# An antibody interface with a Bacteroidales ACT domain protein

## The starting complex

The starting design is an antibody Fv modeled against an ACT domain-containing protein from Bacteroidales. All structures here are computed, and every effect on binding is an estimate that no experiment has tested.

Target sequence: MDKDILFPRSTDASSLMVACRPQDYSASVIARAVEDCGAHVINLNVLASHTSHGDVQVALRIDRRNPVPAARSLRRFGYEVVEIDAPEADDPYAEQARSRANELLRYLEI

Starting design: VH: EVQLVESGGGLVQPGGSLKLSCAASGFILRDSVLHWVRQASGKGLEWVGRILVMGSPTATAYAASMRGRLTISRDDSKNTAFLQMNSLKSDDTAMYYCVIISEMYGTQWGQGTLVTVSS VL: DIVMTQSPLSLSVTPGEPASISCRSSQSLYFPLGTYDLEWYLQKPGQSPQPLIYLASNRYSGVPDRFSGSGSGTDFTLKIIRVEAEDAGTYYCMQDLQLPYTFGQGTRLEIK

The two are predicted to dock like this:
Amino acid sequence: MDKDILFPRSTDASSLMVACRPQDYSASVIARAVEDCGAHVINLNVLASHTSHGDVQVALRIDRRNPVPAARSLRRFGYEVVEIDAPEADDPYAEQARSRANELLRYLEI
Amino acid sequence: EVQLVESGGGLVQPGGSLKLSCAASGFILRDSVLHWVRQASGKGLEWVGRILVMGSPTATAYAASMRGRLTISRDDSKNTAFLQMNSLKSDDTAMYYCVIISEMYGTQWGQGTLVTVSS
Amino acid sequence: DIVMTQSPLSLSVTPGEPASISCRSSQSLYFPLGTYDLEWYLQKPGQSPQPLIYLASNRYSGVPDRFSGSGSGTDFTLKIIRVEAEDAGTYYCMQDLQLPYTFGQGTRLEIK
Repeated sequence: MDKDILFPRSTDASSLMVACRPQDYSASVIARAVEDCGAHVINLNVLASHTSHGDVQVALRIDRRNPVPAARSLRRFGYEVVEIDAPEADDPYAEQARSRANELLRYLEI
Repeated sequence: EVQLVESGGGLVQPGGSLKLSCAASGFILRDSVLHWVRQASGKGLEWVGRILVMGSPTATAYAASMRGRLTISRDDSKNTAFLQMNSLKSDDTAMYYCVIISEMYGTQWGQGTLVTVSS
Repeated sequence: DIVMTQSPLSLSVTPGEPASISCRSSQSLYFPLGTYDLEWYLQKPGQSPQPLIYLASNRYSGVPDRFSGSGSGTDFTLKIIRVEAEDAGTYYCMQDLQLPYTFGQGTRLEIK
């Protein structure tokens, strides 16, 4: 199975990783949090690995280049946003912000 | 089209209890995260608590100043949220607002309901 | 808790002139991709707060373009390019990065 068929990358999509306790996982609630910002879920995958705290990790791909509104919504719905990955762009602020977010999340995790 | 209407405020003695309601229209409340915010007369705004859409034991969170005295609940069949307040003190006198925060629709505040705690 | 501090606490402005309100947080409000979890609200007398700005710099739908937000880290500013009479009221900043959400103490804007 070609991973690019299952998990296509495009300039019109972005990716997020969220975490929650096993009892708080709900695909329908996660999808609603994403759709609350007008976006749609392209992929939702529950990872086999857990965080160091035993949390479930969920990989999301959405139909928006800017994942920030969806990330904010997911956090408001009670999910921890672990990572954000947006398409490459000429905007240096978007790249710097993504790098800083990933670094901060690493500090909070460890 | 989205509307929140608070009710149930009124005059109550210190140590008393009161249950506020927040009736929602134009959207389905069980699909939304709902917050309560209060404002004492002539003062600033204070977040009081919220209820998530999930059915987990941690679906609610409360401000430290209100811990142990509040319960936020929801009746999905009535599209209505509630704020149960117990052991009320005079400094709980405030306008109480219910608020939803949505990336699509923005932040929606109700008109507020006044709670007066006075002997 | 994140403490939000506004200045000035009161401001009197002649119609047509600019206004500027500052908000400082006790810790960074950074959110990914160059954004900050800071909101601005206007509460007109006798009304509930109405939203103006989200993510420090984005206007909510229906908010006039004379309102603009800026800032980063811990220092944020709301500007009104040409103040109008309908802009009178109390302005609040709020952080929604972490619970409990906290508000600045407010800035009362009066129109001369």

Numbering is sequential along each chain. Antibody residues are marked heavy or light, and unmarked residues belong to the target.

The Fv sits mainly across two helical stretches. One presents V29, R32, D36 and C37, and the other runs from P67 to F77. Light D37, light E39, light D96 and heavy E103 form salt bridges with the arginines of the second stretch, R72, R75 and R76. Heavy V33 and CDR-H2 cover the nonpolar surface around V29 and F77, CDR-H3 hydrogen-bonds to D36, and CDR-L1 rests against V68 and I84.

## CDR-L1 and CDR-H3 along the helices

Following L to W at light position 33, in CDR-L1, the complex is predicted to be about equally stable. The leucine touches P67, V68 and I84, whereas the tryptophan keeps I84 and exchanges the others for P92. Light P32 also loses I84, and light D96 its hydrogen bond to R75. The larger ring seems to relocate contact without improving it, and the starting design remains the running best.

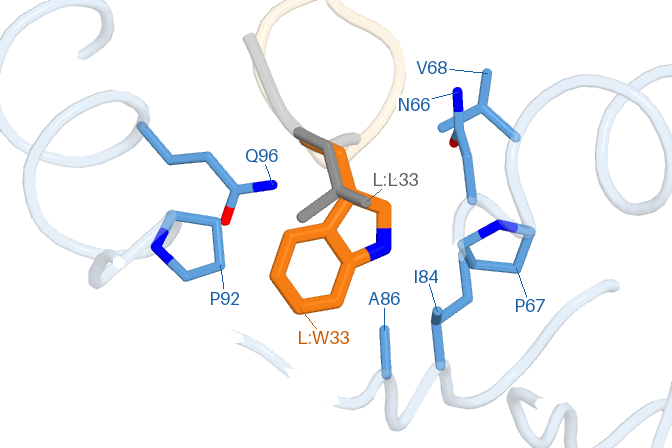
L to W at light position 33 near P67, V68, I84 and P92, with the old side chain gray, the new one orange and target residues blue. Each close-up shows one of several predicted models, with close polar atoms joined by dashes; the text goes by what most predictions agree on, which may be fewer bonds.

For the variant with M to R at heavy position 104, in CDR-H3, we'd expect binding to be stronger than the running best's. The arginine keeps the methionine's backbone hydrogen bond and packing with D36, although contact with C37 and the bond from heavy S102 to D36 disappear. A positive charge plausibly suits the acidic E35 and D36, but this model shows no salt bridge to them. The mutation is carried forward.

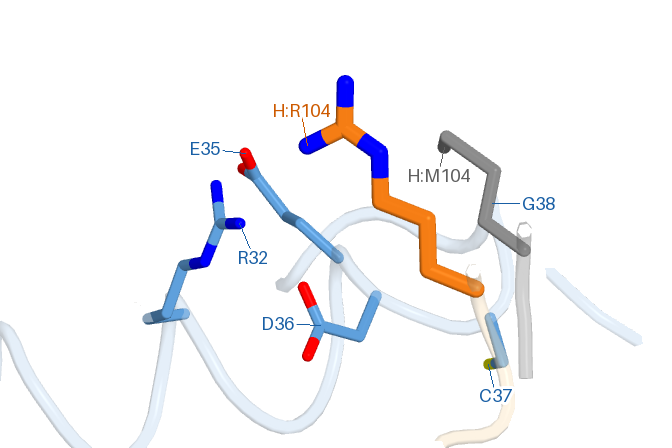
M to R at heavy position 104, with R32, E35, D36 and C37.

Engineered together into the running best, I to F at heavy position 101 (CDR-H3) and L to I at light position 55 (CDR-L2) are predicted to tighten binding. Heavy F101 lies against R76 as the isoleucine did and adds a backbone hydrogen bond to it, while heavy S102 regains its bond to D36. Light position 55 touches R72 with either residue. Aromatic rings pack well against arginine, but neither mutation can be credited alone. Both are kept.

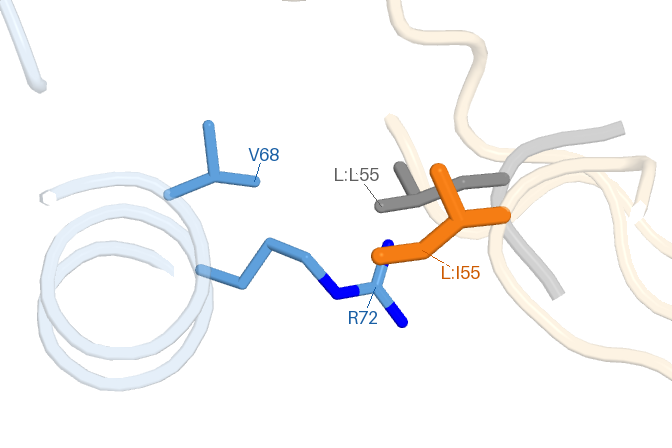
L to I at light position 55, with V68 and R72.

Following F to H at heavy position 101, the modeled complex is less stable. The histidine still lies against R76 and hydrogen-bonds to it, but the backbone bond of the phenylalanine is gone, as is the bond from heavy S102 to D36. The larger, less polar ring may be the better partner for this arginine, and it stays.

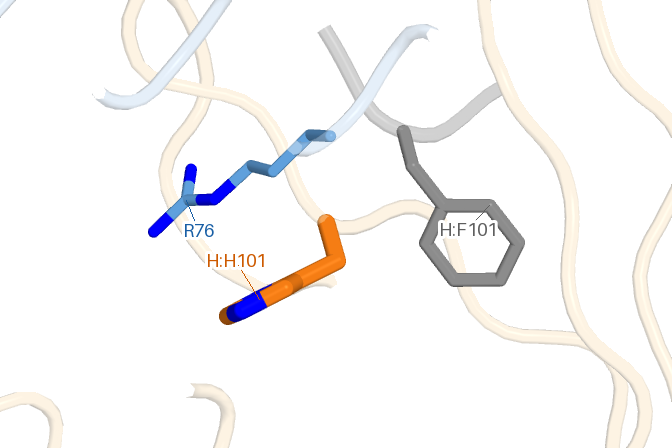
F to H at heavy position 101, beside R76.

For the candidate with E to R at heavy position 103 and R to K at heavy position 104, we'd expect binding to be far weaker than the running best's. The CDR-H3 glutamate forms salt bridges with R72 and R76. Its replacement forfeits these, along with contact to P69 and S73, and brings a positive charge close to R72. The lysine holds on to D36 but approaches the like-charged R32. Lost ion pairs and added repulsion probably explain the drop, although the mutations' shares cannot be separated. Neither is kept.

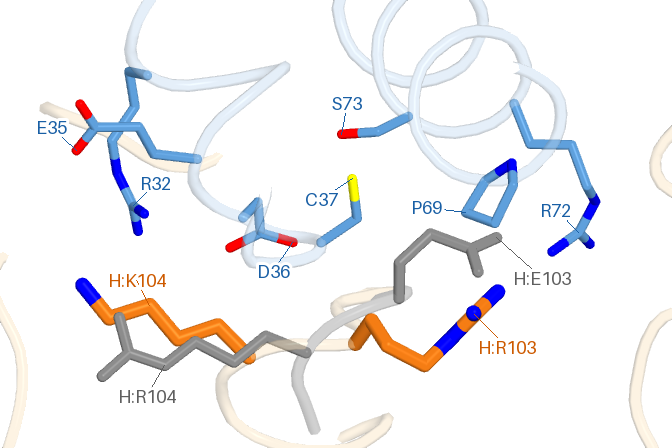
E to R at heavy position 103 and R to K at heavy position 104, with R32, D36, C37 and R72.

## The heavy-chain loops around V29, D36 and F77

Introduced into the running best, S to T at heavy position 32, in CDR-H1, is predicted to tighten binding. Neither residue makes sustained contact with the target. Elsewhere, heavy M54 gains contact with V29, heavy E103 with D36 and light F31 with I84, while heavy S102 loses its bond to D36. The effect appears indirect, perhaps through a change in how the loops settle. This candidate becomes the running best.

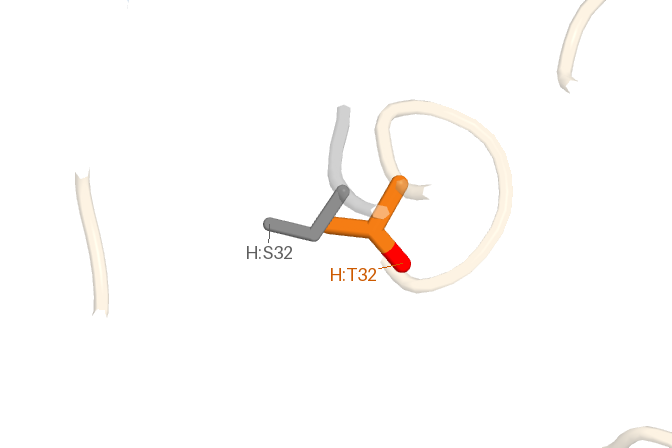
S to T at heavy position 32, with no target residue close enough to draw.

Following V to I at heavy position 53, in CDR-H2, the complex is predicted to be less stable. Both side chains nestle against V29 and F77, so the contacts do not explain the difference. The extra carbon finds no new partner, and valine is retained.

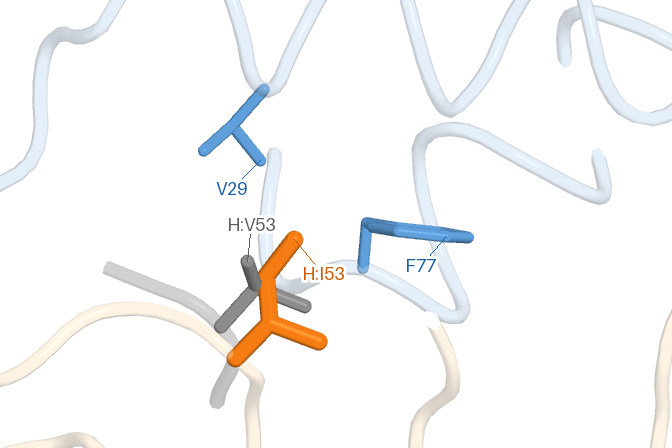
V to I at heavy position 53, with V29 and F77.

For the variant with S to T at heavy position 102, in CDR-H3, we'd expect weaker binding than the running best's. Either residue only grazes D36 and R76. The flanking heavy E103 and heavy R104 gain backbone hydrogen bonds to D36, while heavy E103 loses S73. These shifts offer no clear cause, though a branched side chain may fit the loop poorly. Serine stays.

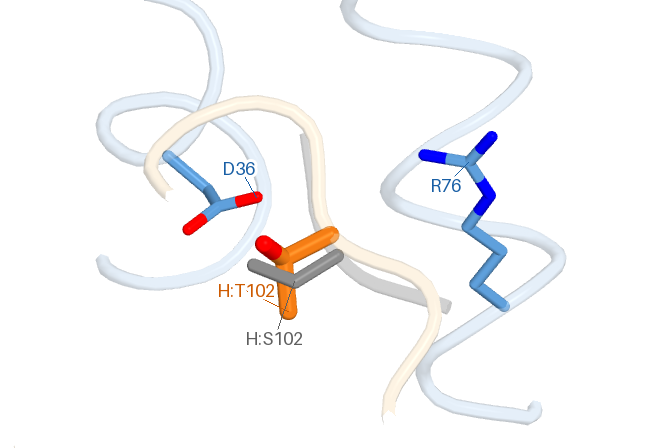
S to T at heavy position 102, with D36 and R76.

## The light-chain carboxylates and the target's arginines

Engineered into the running best, D to E at light position 37, in CDR-L1, preserves predicted binding. The aspartate pairs with R72 and R75, whereas the longer glutamate gives up R75 and both pairs with and lies along R72. The exchange appears roughly even, and the running best is unchanged.

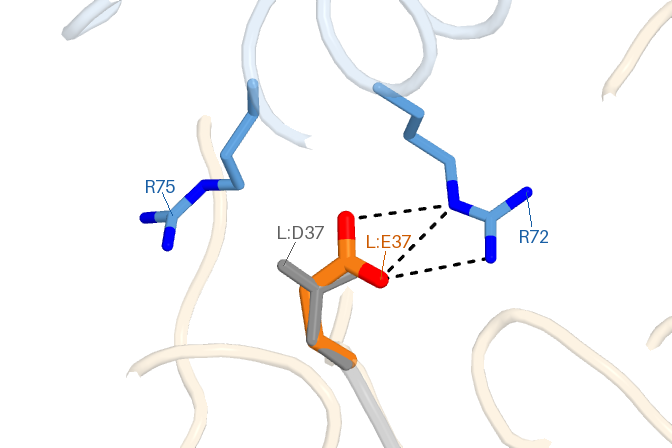
D to E at light position 37, with R72 and R75.

Following D to H at heavy position 31, D to E at light position 37 and I to L at light position 55, the modeled complex is more stable. In CDR-H1, the histidine replaces a salt bridge to R32 with a hydrogen bond and stays packed against it. Light E37 again favors R72 over R75, and the restored light L55 still touches R72. In CDR-H2, heavy M54 gains G78, heavy L52 loses F77, and heavy S56 and heavy T58 lose hydrogen bonds to D24. Since the glutamate alone makes little difference, the gain presumably comes from the other mutations or from the combination. All three are carried forward.

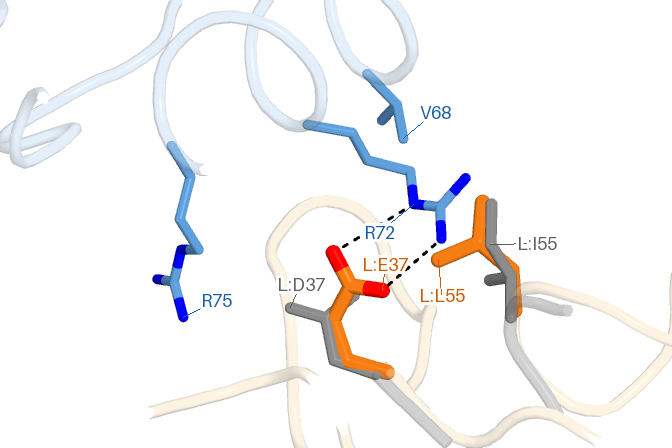
D to E at light position 37 and I to L at light position 55, with V68, R72 and R75.

For the candidate with G to H at light position 34 and E to D at light position 39, both in CDR-L1, we'd expect binding on par with the running best's. Light position 34 has no lasting target contact either way. Light E39 pairs with R72 and R76, while the shorter aspartate reaches only R72. That loss is either tolerated or offset, and neither mutation is adopted.

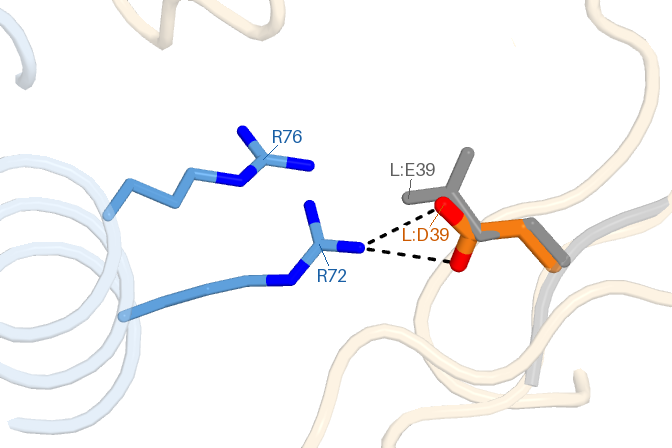
E to D at light position 39, with R72 and R76.

## The surfaces around Y79, D36 and R72

Added to the running best, M to F at heavy position 54 and S to T at heavy position 102 are predicted to loosen binding. The flexible CDR-H2 methionine spans D24, V29, G78 and Y79, and the phenylalanine keeps all but G78. Heavy T102 slips away from D36, as does heavy E103, although heavy S56 regains its bond to D24. The threonine is already unfavorable in an earlier background, so the ring cannot be blamed with confidence. Both are discarded.

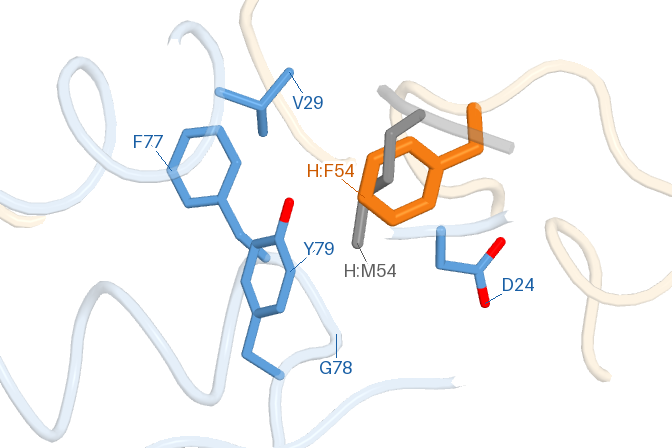
M to F at heavy position 54, with D24, V29, G78 and Y79.

Following S to T at heavy position 102 alone, now in the current running best, the complex is again predicted to be less stable. Contact with D36 and R76 remains marginal, the neighboring residues again add backbone bonds to D36, and heavy E103 again loses S73. Added hydrogen bonds evidently do not guarantee a better design, and serine is kept.

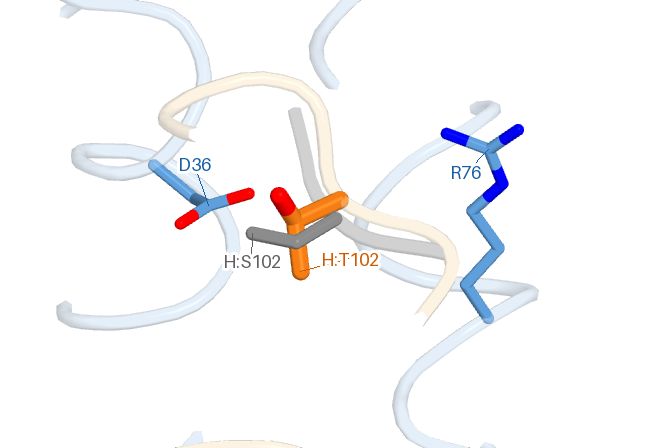
S to T at heavy position 102, beside D36 and R76.

For the candidate with S to A at heavy position 102 and Y to D at light position 54, we'd expect binding comparable to the running best's. The alanine brushes only R76, and heavy E103 loses contact with D36. In the light framework, the tyrosine scarcely reaches R72, whereas the aspartate forms a salt bridge with it. Another carboxylate may add little at an arginine already surrounded by them, or the mutations may cancel. The running best stands.

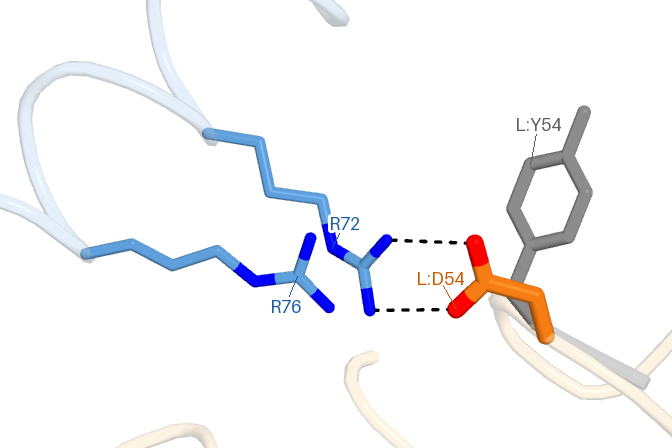
Y to D at light position 54, with R72 and R76.

Engineered together, V to I at heavy position 53, M to I at heavy position 54 and P to V at light position 32 leave predicted binding about the same. Heavy I53 keeps V29 and F77, and light V32, in CDR-L1, keeps I84. Heavy I54 retains only V29 from the methionine's broad footprint. Heavy T58 gains R21 and heavy E103 gains P69, while light F31 loses V68. Gains and losses may balance, and none of the mutations is kept.

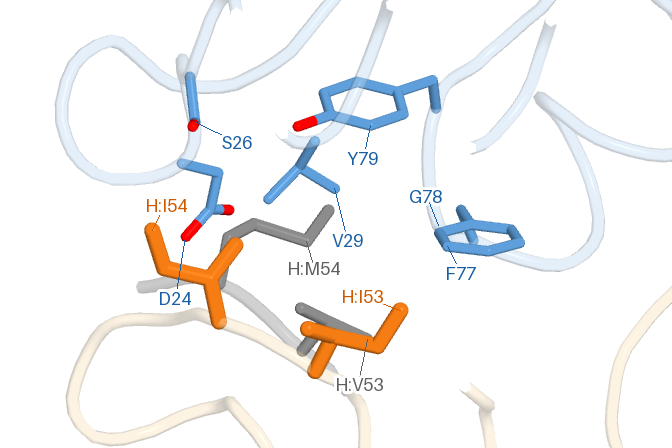
V to I at heavy position 53 and M to I at heavy position 54, with D24, V29, F77, G78 and Y79.

Following R to Y at heavy position 104 and F to Y at light position 31, the complex is predicted to be far less stable. In the running best, heavy R104 now forms a salt bridge with D36 and a hydrogen bond to the E35 backbone, and the tyrosine loses both. In CDR-L1, light F31 lies against V68, A71 and R72, whereas light Y31 moves to R75 and hydrogen-bonds to the V81 backbone. The Fv shifts on the target, and heavy M54 loses V29 and G78. The lost charge and the hydroxyl added at a largely nonpolar patch could each contribute. Neither mutation is kept.

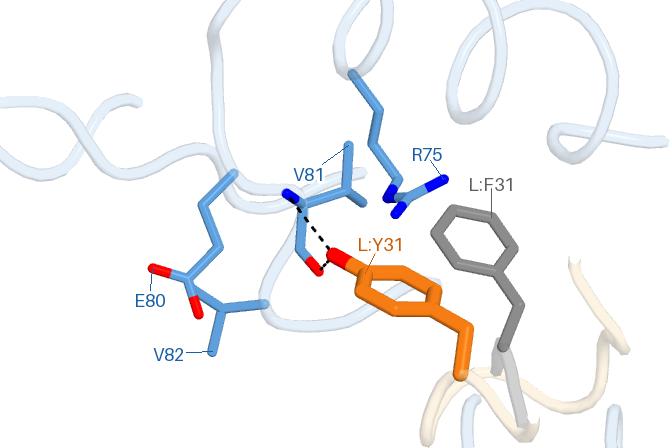
F to Y at light position 31, with the old binder laid onto the new pose near R75, E80, V81 and V82.

## The final design

The best design overall has D to H at heavy position 31, S to T at heavy position 32, I to F at heavy position 101, M to R at heavy position 104 and D to E at light position 37. Its interface is modeled with confidence, and it is predicted to bind far better than the starting design.

Final design: VH: EVQLVESGGGLVQPGGSLKLSCAASGFILRHTVLHWVRQASGKGLEWVGRILVMGSPTATAYAASMRGRLTISRDDSKNTAFLQMNSLKSDDTAMYYCVIFSERYGTQWGQGTLVTVSS VL: DIVMTQSPLSLSVTPGEPASISCRSSQSLYFPLGTYELEWYLQKPGQSPQPLIYLASNRYSGVPDRFSGSGSGTDFTLKIIRVEAEDAGTYYCMQDLQLPYTFGQGTRLEIK

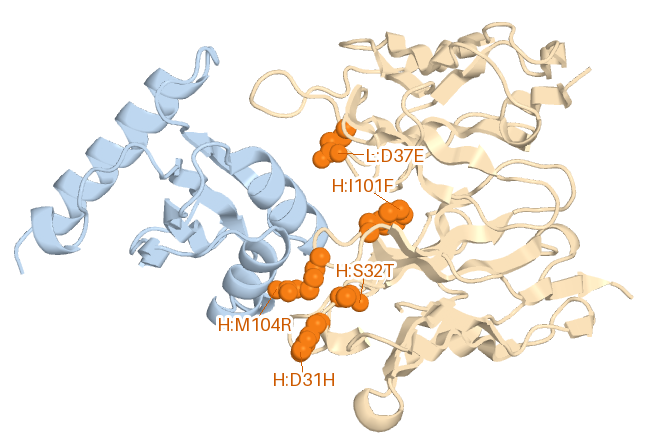
The whole final complex, with the target pale blue, the binder pale orange and side chains that differ from the start shown as orange spheres.

## What the target asks of a binder

The predictions favor a binder that meets R72 and R76 with carboxylates, at heavy position 103 and light positions 37, 39 and 96. Aspartate and glutamate serve about equally at light position 37. At the acidic E35 and D36, the models favor arginine at heavy position 104. They also prefer phenylalanine to histidine at heavy position 101, against R76, and threonine to serine at heavy position 32, which has no steady contact of its own. Histidine at heavy position 31 accommodates R32, although its separate contribution is unknown.

Nonpolar side chains carry the flanks. Heavy V33, V53 and M54 cover the surface from V29 to F77 and Y79, and light F31, P32 and L33 cover V68, A71 and I84. Added bulk on these flanks brings no predicted gain.

The predictions argue against threonine at heavy position 102 and against isoleucine as a lone change at heavy position 53. The largest modeled losses come from paired mutations, so the main things to avoid are a positive charge facing R72 together with lysine at heavy position 104, and tyrosines at both heavy position 104 and light position 31.